# Side-chain edits in a minibinder against ribosomal RNA small subunit methyltransferase I

An isoleucine just beyond a lysine-rich loop marks the binding site on ribosomal RNA small subunit methyltransferase I from Flavobacteriales. A 91-residue minibinder meets this site mainly through helices 3 and 4 and their connecting loop. All structures and binding effects described here are computed predictions, not experimental measurements.

Target sequence: MSKLYIIPSPIGNLKDITLRGIEVLNNVDLILAEDTRVTLKLLNQYKIKNKLSSYQNYNEHKKLKSIIEKLKSGIRIALISDAGTPGISDPGFLLFRECLKNKIKIECLPGPTSIIPALIESGFPCERFVFEGFLPLKKGKISRIKSWTETPFTIILFESPHRLIKTLDLMKLYLQNDREISISREISKKYHESIRGNIEELRNHFSINKPKGEFVIVIKSYK

Starting binder sequence: GGGSSGKPLNPGGRKRVRKEAIEDIDELIERLEGKDEEAVKVLKELRRRLRNEEDIRDYVKEVMDALENFEEEEEFAIALRIVKKVEMLKQ

A model of the two together, with the target as the first chain:
């Protein structure tokens, strides 16, 4: 039966892979990986021996058609990213859409993410939230931050260590002085940190404690 | 005087902020000449408008887009001071 599995991968700790994820990776006929070297570490850790093929560095139209034909022929395929859930970027999304057009079943397994842990660690209301991704790199960063001044829901965004302080400085210009935020870094890793406060407090904290890795910024609602 | 958040500047405070903004603009242009000519063009137009006490409101978005993404720490710090003063002056 034609089926594409989407396997969330660990975000910093190989133990975060689900038991069912391991089972699927063992039982499919082909694993599509963003970076085969990253995925091979996971496979070796769990003694999974299976075929790997890269999906991010090839001609999309040519690779896509071949994958769809394999799925139609009954080959079972798992897609796995370097970290977290596949499909946030274009290569996975195009594949999912094409599978649906061809009536190929898609199953995304539950699994690791940084979004929900950061939201929970914030202690902010979690029933309504907006995931903003990364801020625009070229234009519109200030406009986006200004749109958060009064929001009825919690806001979650990713940030790099390189840009964290600059983003906090821009937020300080436009958001309330008492606006509560939370920053989680290196979720599921050895030096995992979660800290809450106003923007100035967190800016000062990270000026002294220069961090590495990925950051999740959570901004409390404000009316 | 100066203003508080959300309130228009009085004429004396407005003149002082305008002068200080021009000084920051001059400093940033000096650092960017030969490196980022697009940002320099935007800064020179902003400076021209400020020197002539012209309305800047229709130019604010272009200024903000030019000033929001400097990688160098000192360039970003100066850009941030300019952004803050532009927000005050656009009122």
């Amino acid at each position: 039966m034609s089926k594409l599995y989407i396997i969330p991968s660990p975000i910093g700790n190989l133990k975060d892979i689900t038991l069912r994820g391991i089972e699927v990776l063992n039982n499919v006929d082909l694993i599509l990986a963003e970076d085969t070297r990253v995925t091979l570490k996971l496979l070796n850790q769990y003694k999974i021996k299976n075929k790997l093929s890269s999906y991010q560095n090839y001609n999309e139209h040519k690779k896509l058609k071949s994958i769809i034909e394999k799925l139609k022929s009954g080959i079972r395929i798992a897609l796995i990213s370097d970290a977290g859930t596949p499909g946030i970027s274009d290569p996975g999304f195009l594949l999912f859409r094409e599978c649906l057009k061809n009536k190929i079943k898609i199953e995304c397994l539950p699994g690791p993410t940084s979004i929900i842990p950061a939201l929970i660690e914030s202690g902010f209301p979690c029933e309504r939230f907006v995931f903003e991704g990364f801020l625009p790199l070229k234009k519109g960063k200030i406009s986006r931050i200004k749109s958060w001044t009064e929001t009825p829901f919690t806001i979650i965004l990713f940030e790099s260590p390189h840009r964290l302080i600059k983003t906090l400085d821009l937020m300080k210009l436009y958001l309330q002085n008492d606006r509560e935020i939370s920053i989680s870094r290196e979720i599921s890793k050895k030096y995992h940190e979660s800290i809450r406060g106003n923007i100035e407090e967190l800016r000062n904290h990270f000026s002294i404690n220069k961090p590495k890795g990925e950051f999740v910024i959570v901004i409390k609602s404000y009316k | 005087g100066g203003g508080s958040s959300g309130k228009p500047l009085n004429p004396g405070g407005r003149k002082r902020v305008r002068k200080e903004a021009i000084e920051d603009i001059d400093e940033l242009i000096e650092r960017l000449e030969g490196k980022d000519e697009e940002a320099v063009k935007v800064l020179k137009e902003l400076r021209r408008r400020l020197r002539n006490e012209e309305d800047i409101r229709d130019y604010v978005k272009e200024v903000m887009d030019a000033l929001e993404n400097f990688e160098e720490e000192e360039e970003f710090a100066i850009a941030l001071r300019i952004v803050k003063k532009v927000e005050m002056l656009k009122q």

Each candidate carries one binder edit and is compared with the reference, the best design so far, initially the starting sequence.

## Helices 3 and 4 and their connecting loop

The first candidate, p.Leu80Ile, alters a helix 4 leucine resting against target Asp169. Under this edit, the interface is predicted to weaken. The binder cannot be placed reliably, so its new contacts are unknown; isoleucine's β-branching may suit the helix poorly.

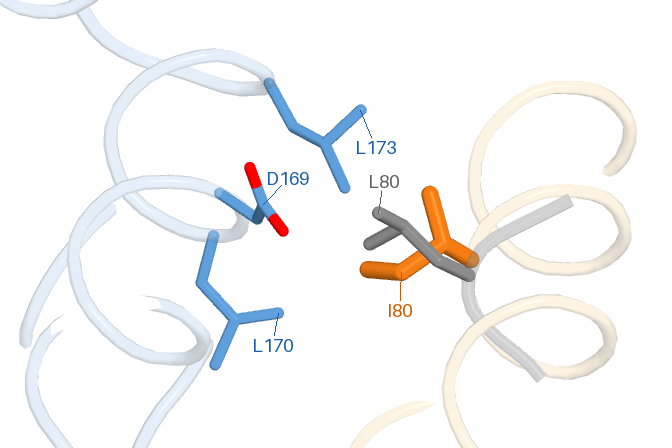
Edit p.Leu80Ile, with the old side chain gray, the new one orange, and target Asp169, Leu170 and Leu173 blue. Each close-up shows one of several predicted models, with close polar atoms joined by dashes; the description keeps to bonds found in a majority of the models.

In the loop, p.Glu72Gly removes a side chain that only grazes target Lys166. The predicted outcome is a loss of binding. No dependable arrangement emerges, and so marginal a contact explains little, although glycine may loosen the loop.

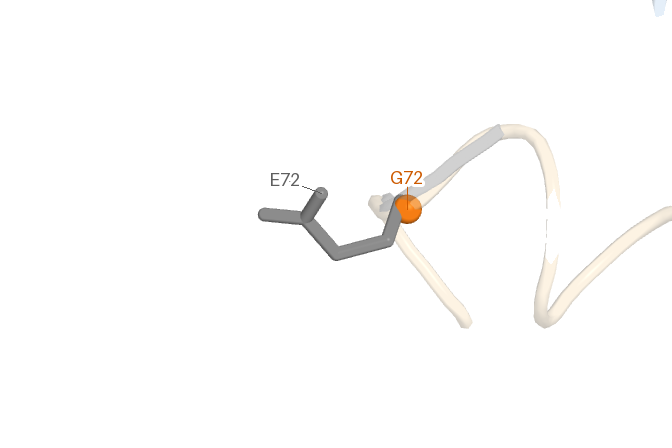
Edit p.Glu72Gly, overlaid on the reference pose.

On helix 3, p.Asp65Thr replaces an aspartate that touches target Lys139 and hydrogen-bonds to the Gly140 backbone. Relative to the reference, the candidate is a poorer predicted binder. Its placement is uncertain, and threonine lacks the negative charge that probably suits this lysine-rich stretch.

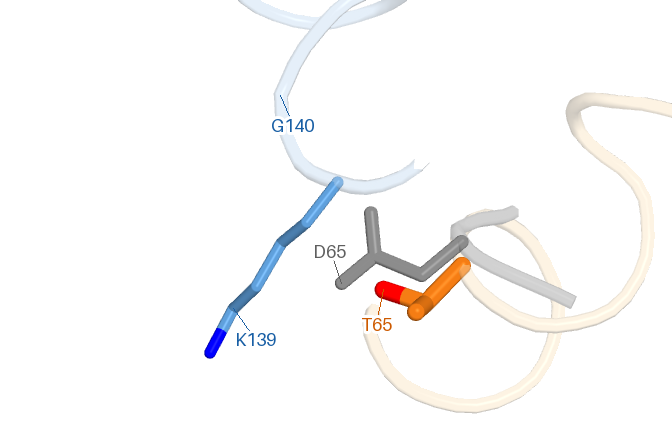
Edit p.Asp65Thr beside target Lys139 and Gly140.

Edit p.Asn69Val changes a loop asparagine hydrogen-bonded to target Lys141 and the Leu137 backbone. This candidate is expected to bind less well. Its geometry is unresolved, but a valine side chain can form neither bond.

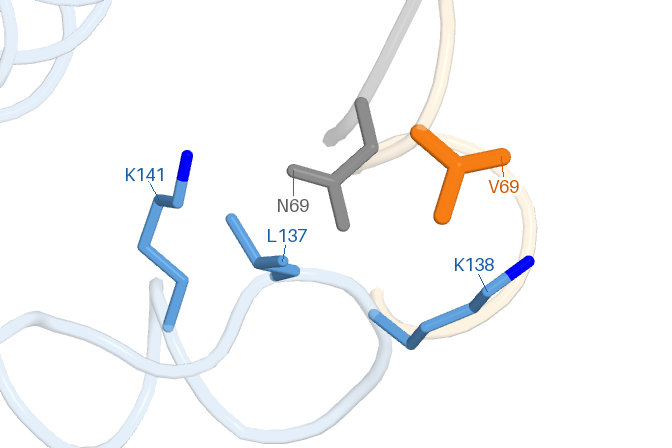
Edit p.Asn69Val near target Leu137, Lys138 and Lys141.

Edit p.Glu68Phe replaces a helix 3 glutamate that lies against target Lys141 and Ile142 and hydrogen-bonds to the backbone from Gly140 to Ile142. The modelled interface becomes weaker, with no trustworthy pose. The carboxylate probably caps the start of a target helix, which phenylalanine cannot do.

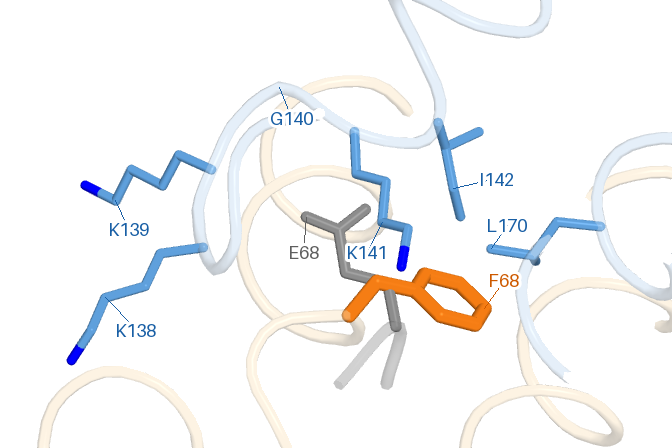
Edit p.Glu68Phe with target Lys138 through Ile142.

On helix 4, p.Lys90Met removes a positive charge close to target Lys146. The computed result is a loss of binding, without a settled pose. Relieving repulsion would ordinarily help, so the contacts do not explain this.

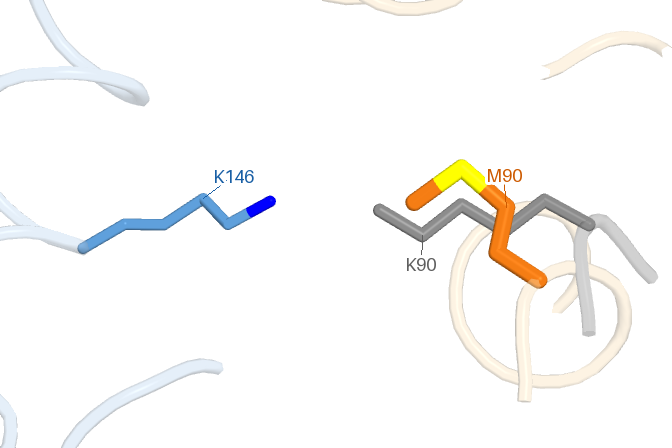
Edit p.Lys90Met beside target Lys146.

Edit p.Glu68Tyr substitutes tyrosine for the glutamate bonded to the target's Gly140 to Ile142 backbone. It makes a poorer predicted binder than the reference. New contacts are undetermined, but a hydroxyl on a bulky ring appears to be no substitute for the carboxylate.

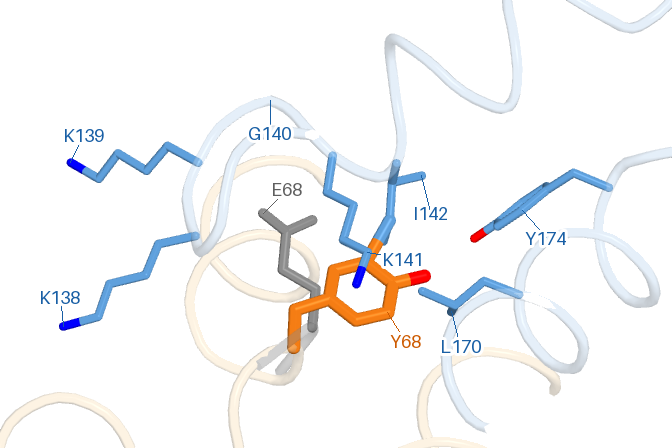
Edit p.Glu68Tyr with target Lys138 through Ile142, Leu170 and Tyr174.

Edit p.Leu80Val shortens the side chain lying against target Asp169. Binding is expected to fall below that of the reference, and no reliable complex emerges. Valine shares isoleucine's β-branching, suggesting that leucine's shape matters here.

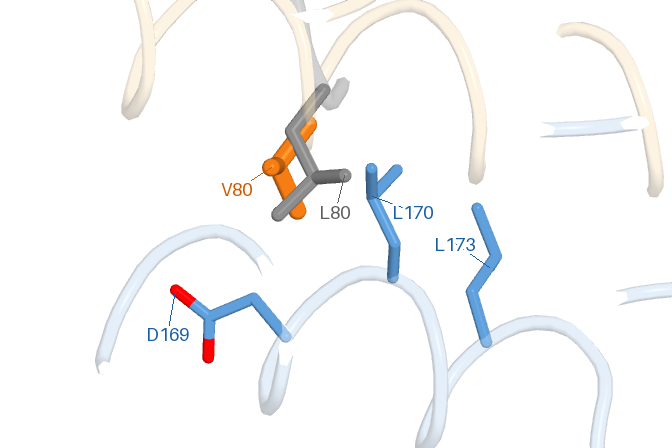
Edit p.Leu80Val near target Asp169, Leu170 and Leu173.

Edit p.Asp65Trp puts an indole where aspartate meets target Lys139 and the Gly140 backbone. The interface is predicted to weaken, and the binder's position is unclear. As with threonine, the missing carboxylate may be responsible.

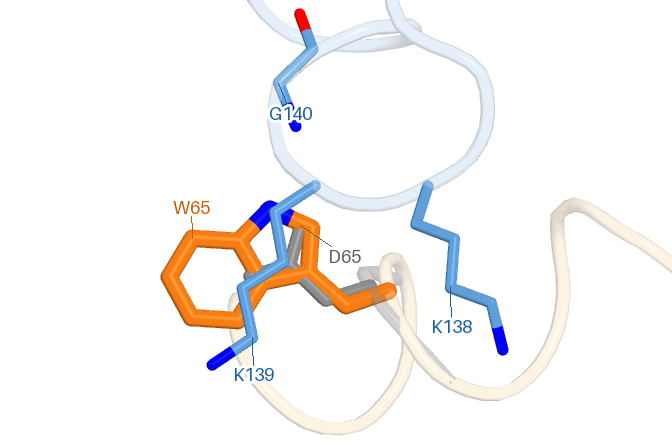
Edit p.Asp65Trp beside target Lys138, Lys139 and Gly140.

On helix 4, p.Phe76Leu replaces a ring seated against target Lys166 and Leu170. The predicted outcome is reduced binding. The complex is poorly defined, but leucine plausibly covers less of this surface.

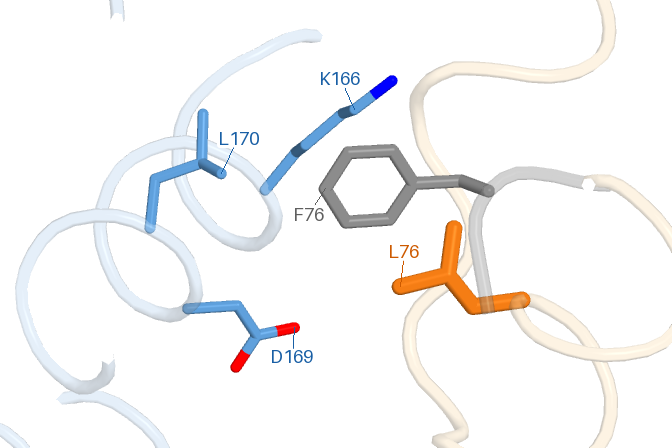
Edit p.Phe76Leu near target Lys166, Asp169 and Leu170.

Further along helix 4, p.Val83Leu enlarges a valine touching target Ile142 and Leu173. Relative to the reference, this makes a far better predicted binder, and the edit is carried forward. Leu83 touches Ile142 but no longer Leu173. Binder Met64 gains contact with target Lys146 and Tyr174, and binder Glu68 now rests against Gly140. Meanwhile, binder Asp65 loses its hydrogen bond to Gly140, and binder Glu87 loses its Lys146 salt bridge and Tyr174 hydrogen bond. Leucine's reach and helix preference may improve packing enough to outweigh these polar losses.

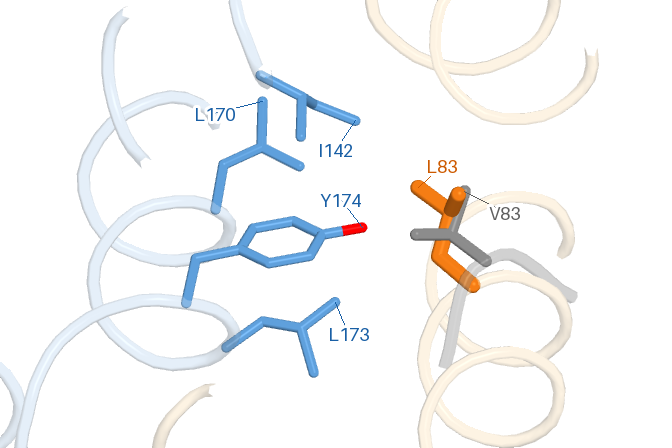
Edit p.Val83Leu among target Ile142, Leu170, Leu173 and Tyr174.

## Contacts around target Lys139 and Lys166

Applied to the Leu83 reference, p.Asp65Trp replaces an aspartate that now only leans on target Lys139. The candidate is expected to bind less well. Tryptophan keeps that contact, which suggests that charge is worth more here than bulk.

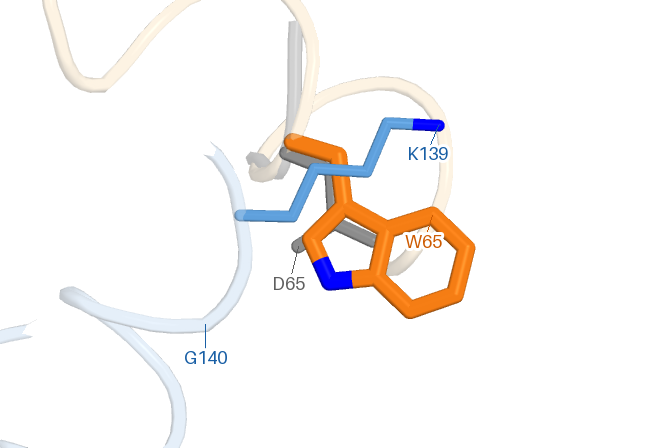
Edit p.Asp65Trp beside target Lys139 and Gly140.

Edit p.Asn69Gln lengthens the loop amide bonded to the target Leu137 backbone. The modelled interface becomes weaker. Glutamine retains the bond and adds packing against Leu137, so the contacts offer no explanation; ordering a longer side chain may carry a cost.

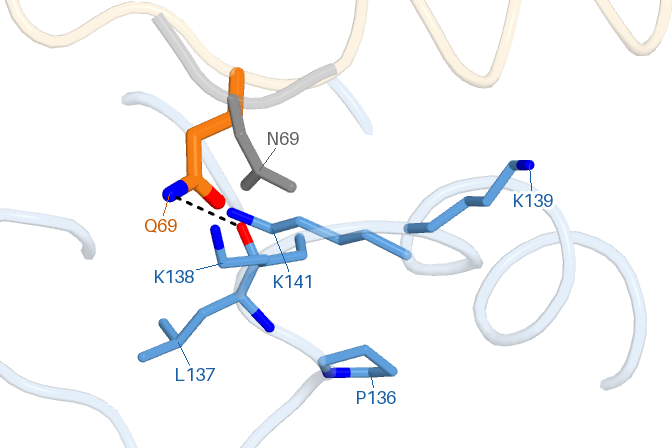
Edit p.Asn69Gln with target Pro136 through Lys139 and Lys141.

Edit p.Glu71Lys reverses the charge of a loop residue whose backbone hydrogen-bonds to target Lys166. The computed outcome is a loss of binding. That bond persists, but binder Glu68 stops packing against target Gly140. Repulsion between the new lysine and Lys166 is a plausible cause.

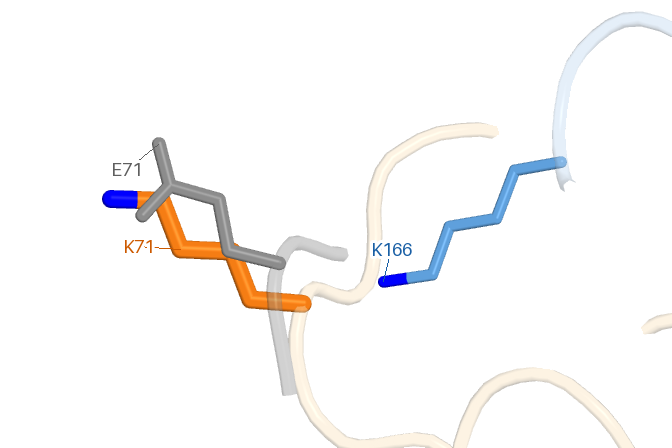
Edit p.Glu71Lys beside target Lys166.

## The target's helical face

On helix 4, p.Glu87Phe replaces a glutamate lying against target Tyr174. It makes a far poorer predicted binder than the reference, with no credible pose. The ring may crowd Tyr174, or the negative charge may matter near target Lys146 even without a salt bridge.

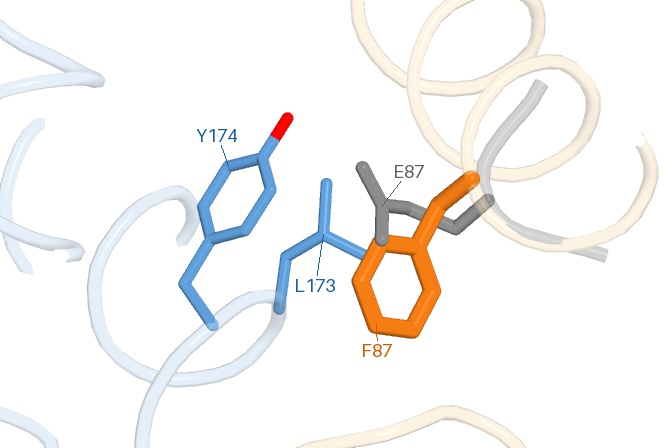
Edit p.Glu87Phe near target Leu173 and Tyr174.

On helix 3, p.Met64Glu changes a methionine touching target Ile142, Lys146 and Tyr174. This candidate is expected to bind better and becomes the reference. Glu64 gives up Tyr174 but stays against Ile142 and forms a salt bridge with Lys146, while binder Lys61 gains a hydrogen bond to target Ser143. Glutamate seems to suit both neighbours, offering methylenes to the isoleucine and a carboxylate to the lysine.

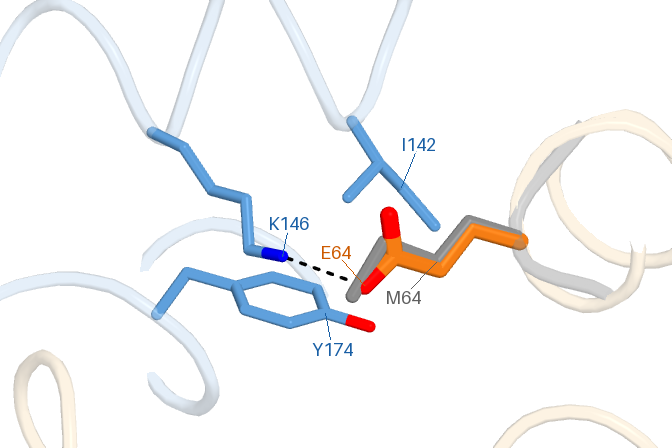
Edit p.Met64Glu among target Ile142, Lys146 and Tyr174.

Edit p.Glu64Val exchanges that glutamate, which engages target Ile142 and Lys146, for a short hydrophobic residue. The interface is predicted to become much weaker. Valine still touches Ile142, but the salt bridge disappears, as do the Lys61 bond to target Ser143 and the packing of binder Glu68 against Gly140 and binder Leu83 against Ile142. Binder Asn69 gains a hydrogen bond to the target Lys138 backbone, apparently too little to compensate. Both reach and charge probably matter at position 64.

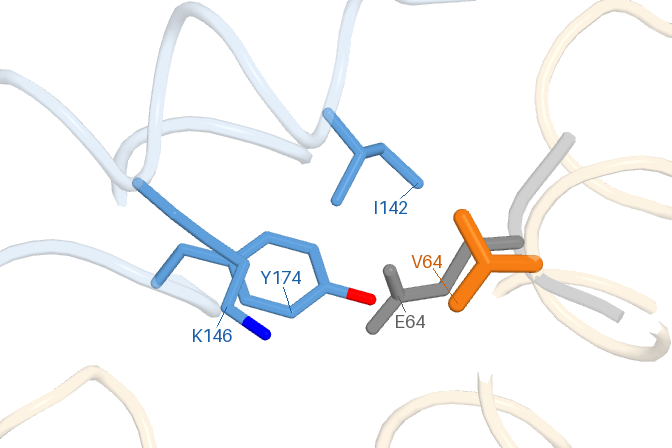
Edit p.Glu64Val among target Ile142, Lys146 and Tyr174.

Early in helix 4, p.Glu73Asp shortens a glutamate salt-bridged to target Lys166. The predicted outcome is no real change in binding, and the reference stands. Aspartate preserves the bridge, although binder Glu68 loses its packing against target Gly140, so either acid appears adequate.

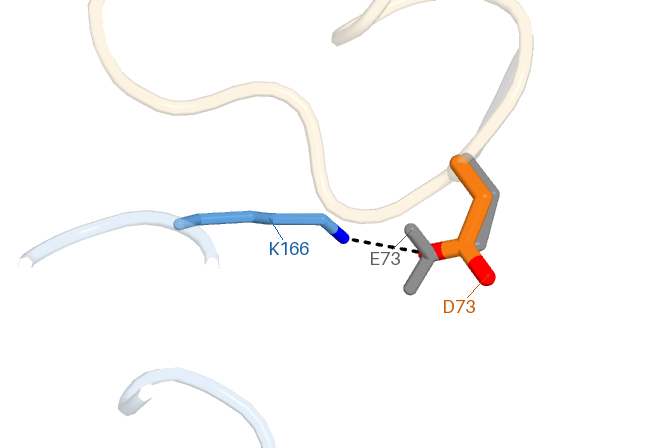
Edit p.Glu73Asp beside target Lys166.

## The whole interface

The best design combines p.Val83Leu and p.Met64Glu. It has a confidently modelled interface and is predicted to bind far better than the starting design.

Final binder sequence: GGGSSGKPLNPGGRKRVRKEAIEDIDELIERLEGKDEEAVKVLKELRRRLRNEEDIRDYVKEVEDALENFEEEEEFAIALRILKKVEMLKQ

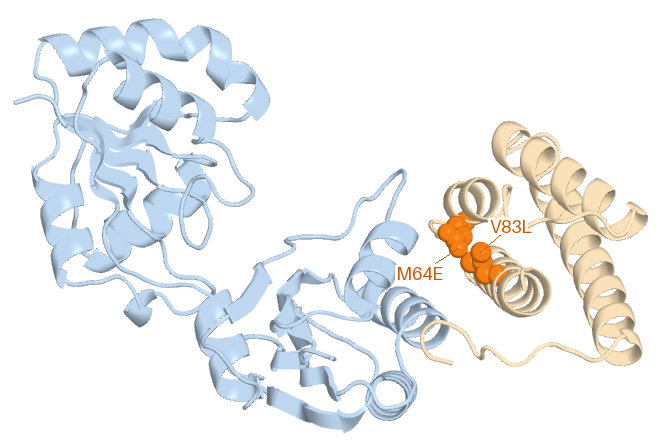
The final complex, with the target pale blue, the binder pale orange, and side chains that differ from the start as orange spheres.

The predictions favor a binder that packs around target Ile142 and offers acids to the surrounding lysines. On the binder, this means leucine at 83, glutamate at 64 to reach target Lys146, and glutamate at 68 to bond with the target backbone. Binder Asp65 and Asn69 hold the lysine-rich loop, while Glu71 and either acid at 73 meet target Lys166. Binder Phe76, Leu80 and Glu87 cover the target helix running from Lys166 to Tyr174.

The predictions disfavor aromatic replacements for the acids at 65, 68 and 87, valine at 64 or 83, β-branching at 80, leucine at 76, valine or glutamine at 69, and lysine at 71. They also prefer keeping Glu72 and Lys90, for unclear reasons. Preferences seen only in the starting design deserve more caution, because the poorer candidates made from it have no reliable structure to explain them.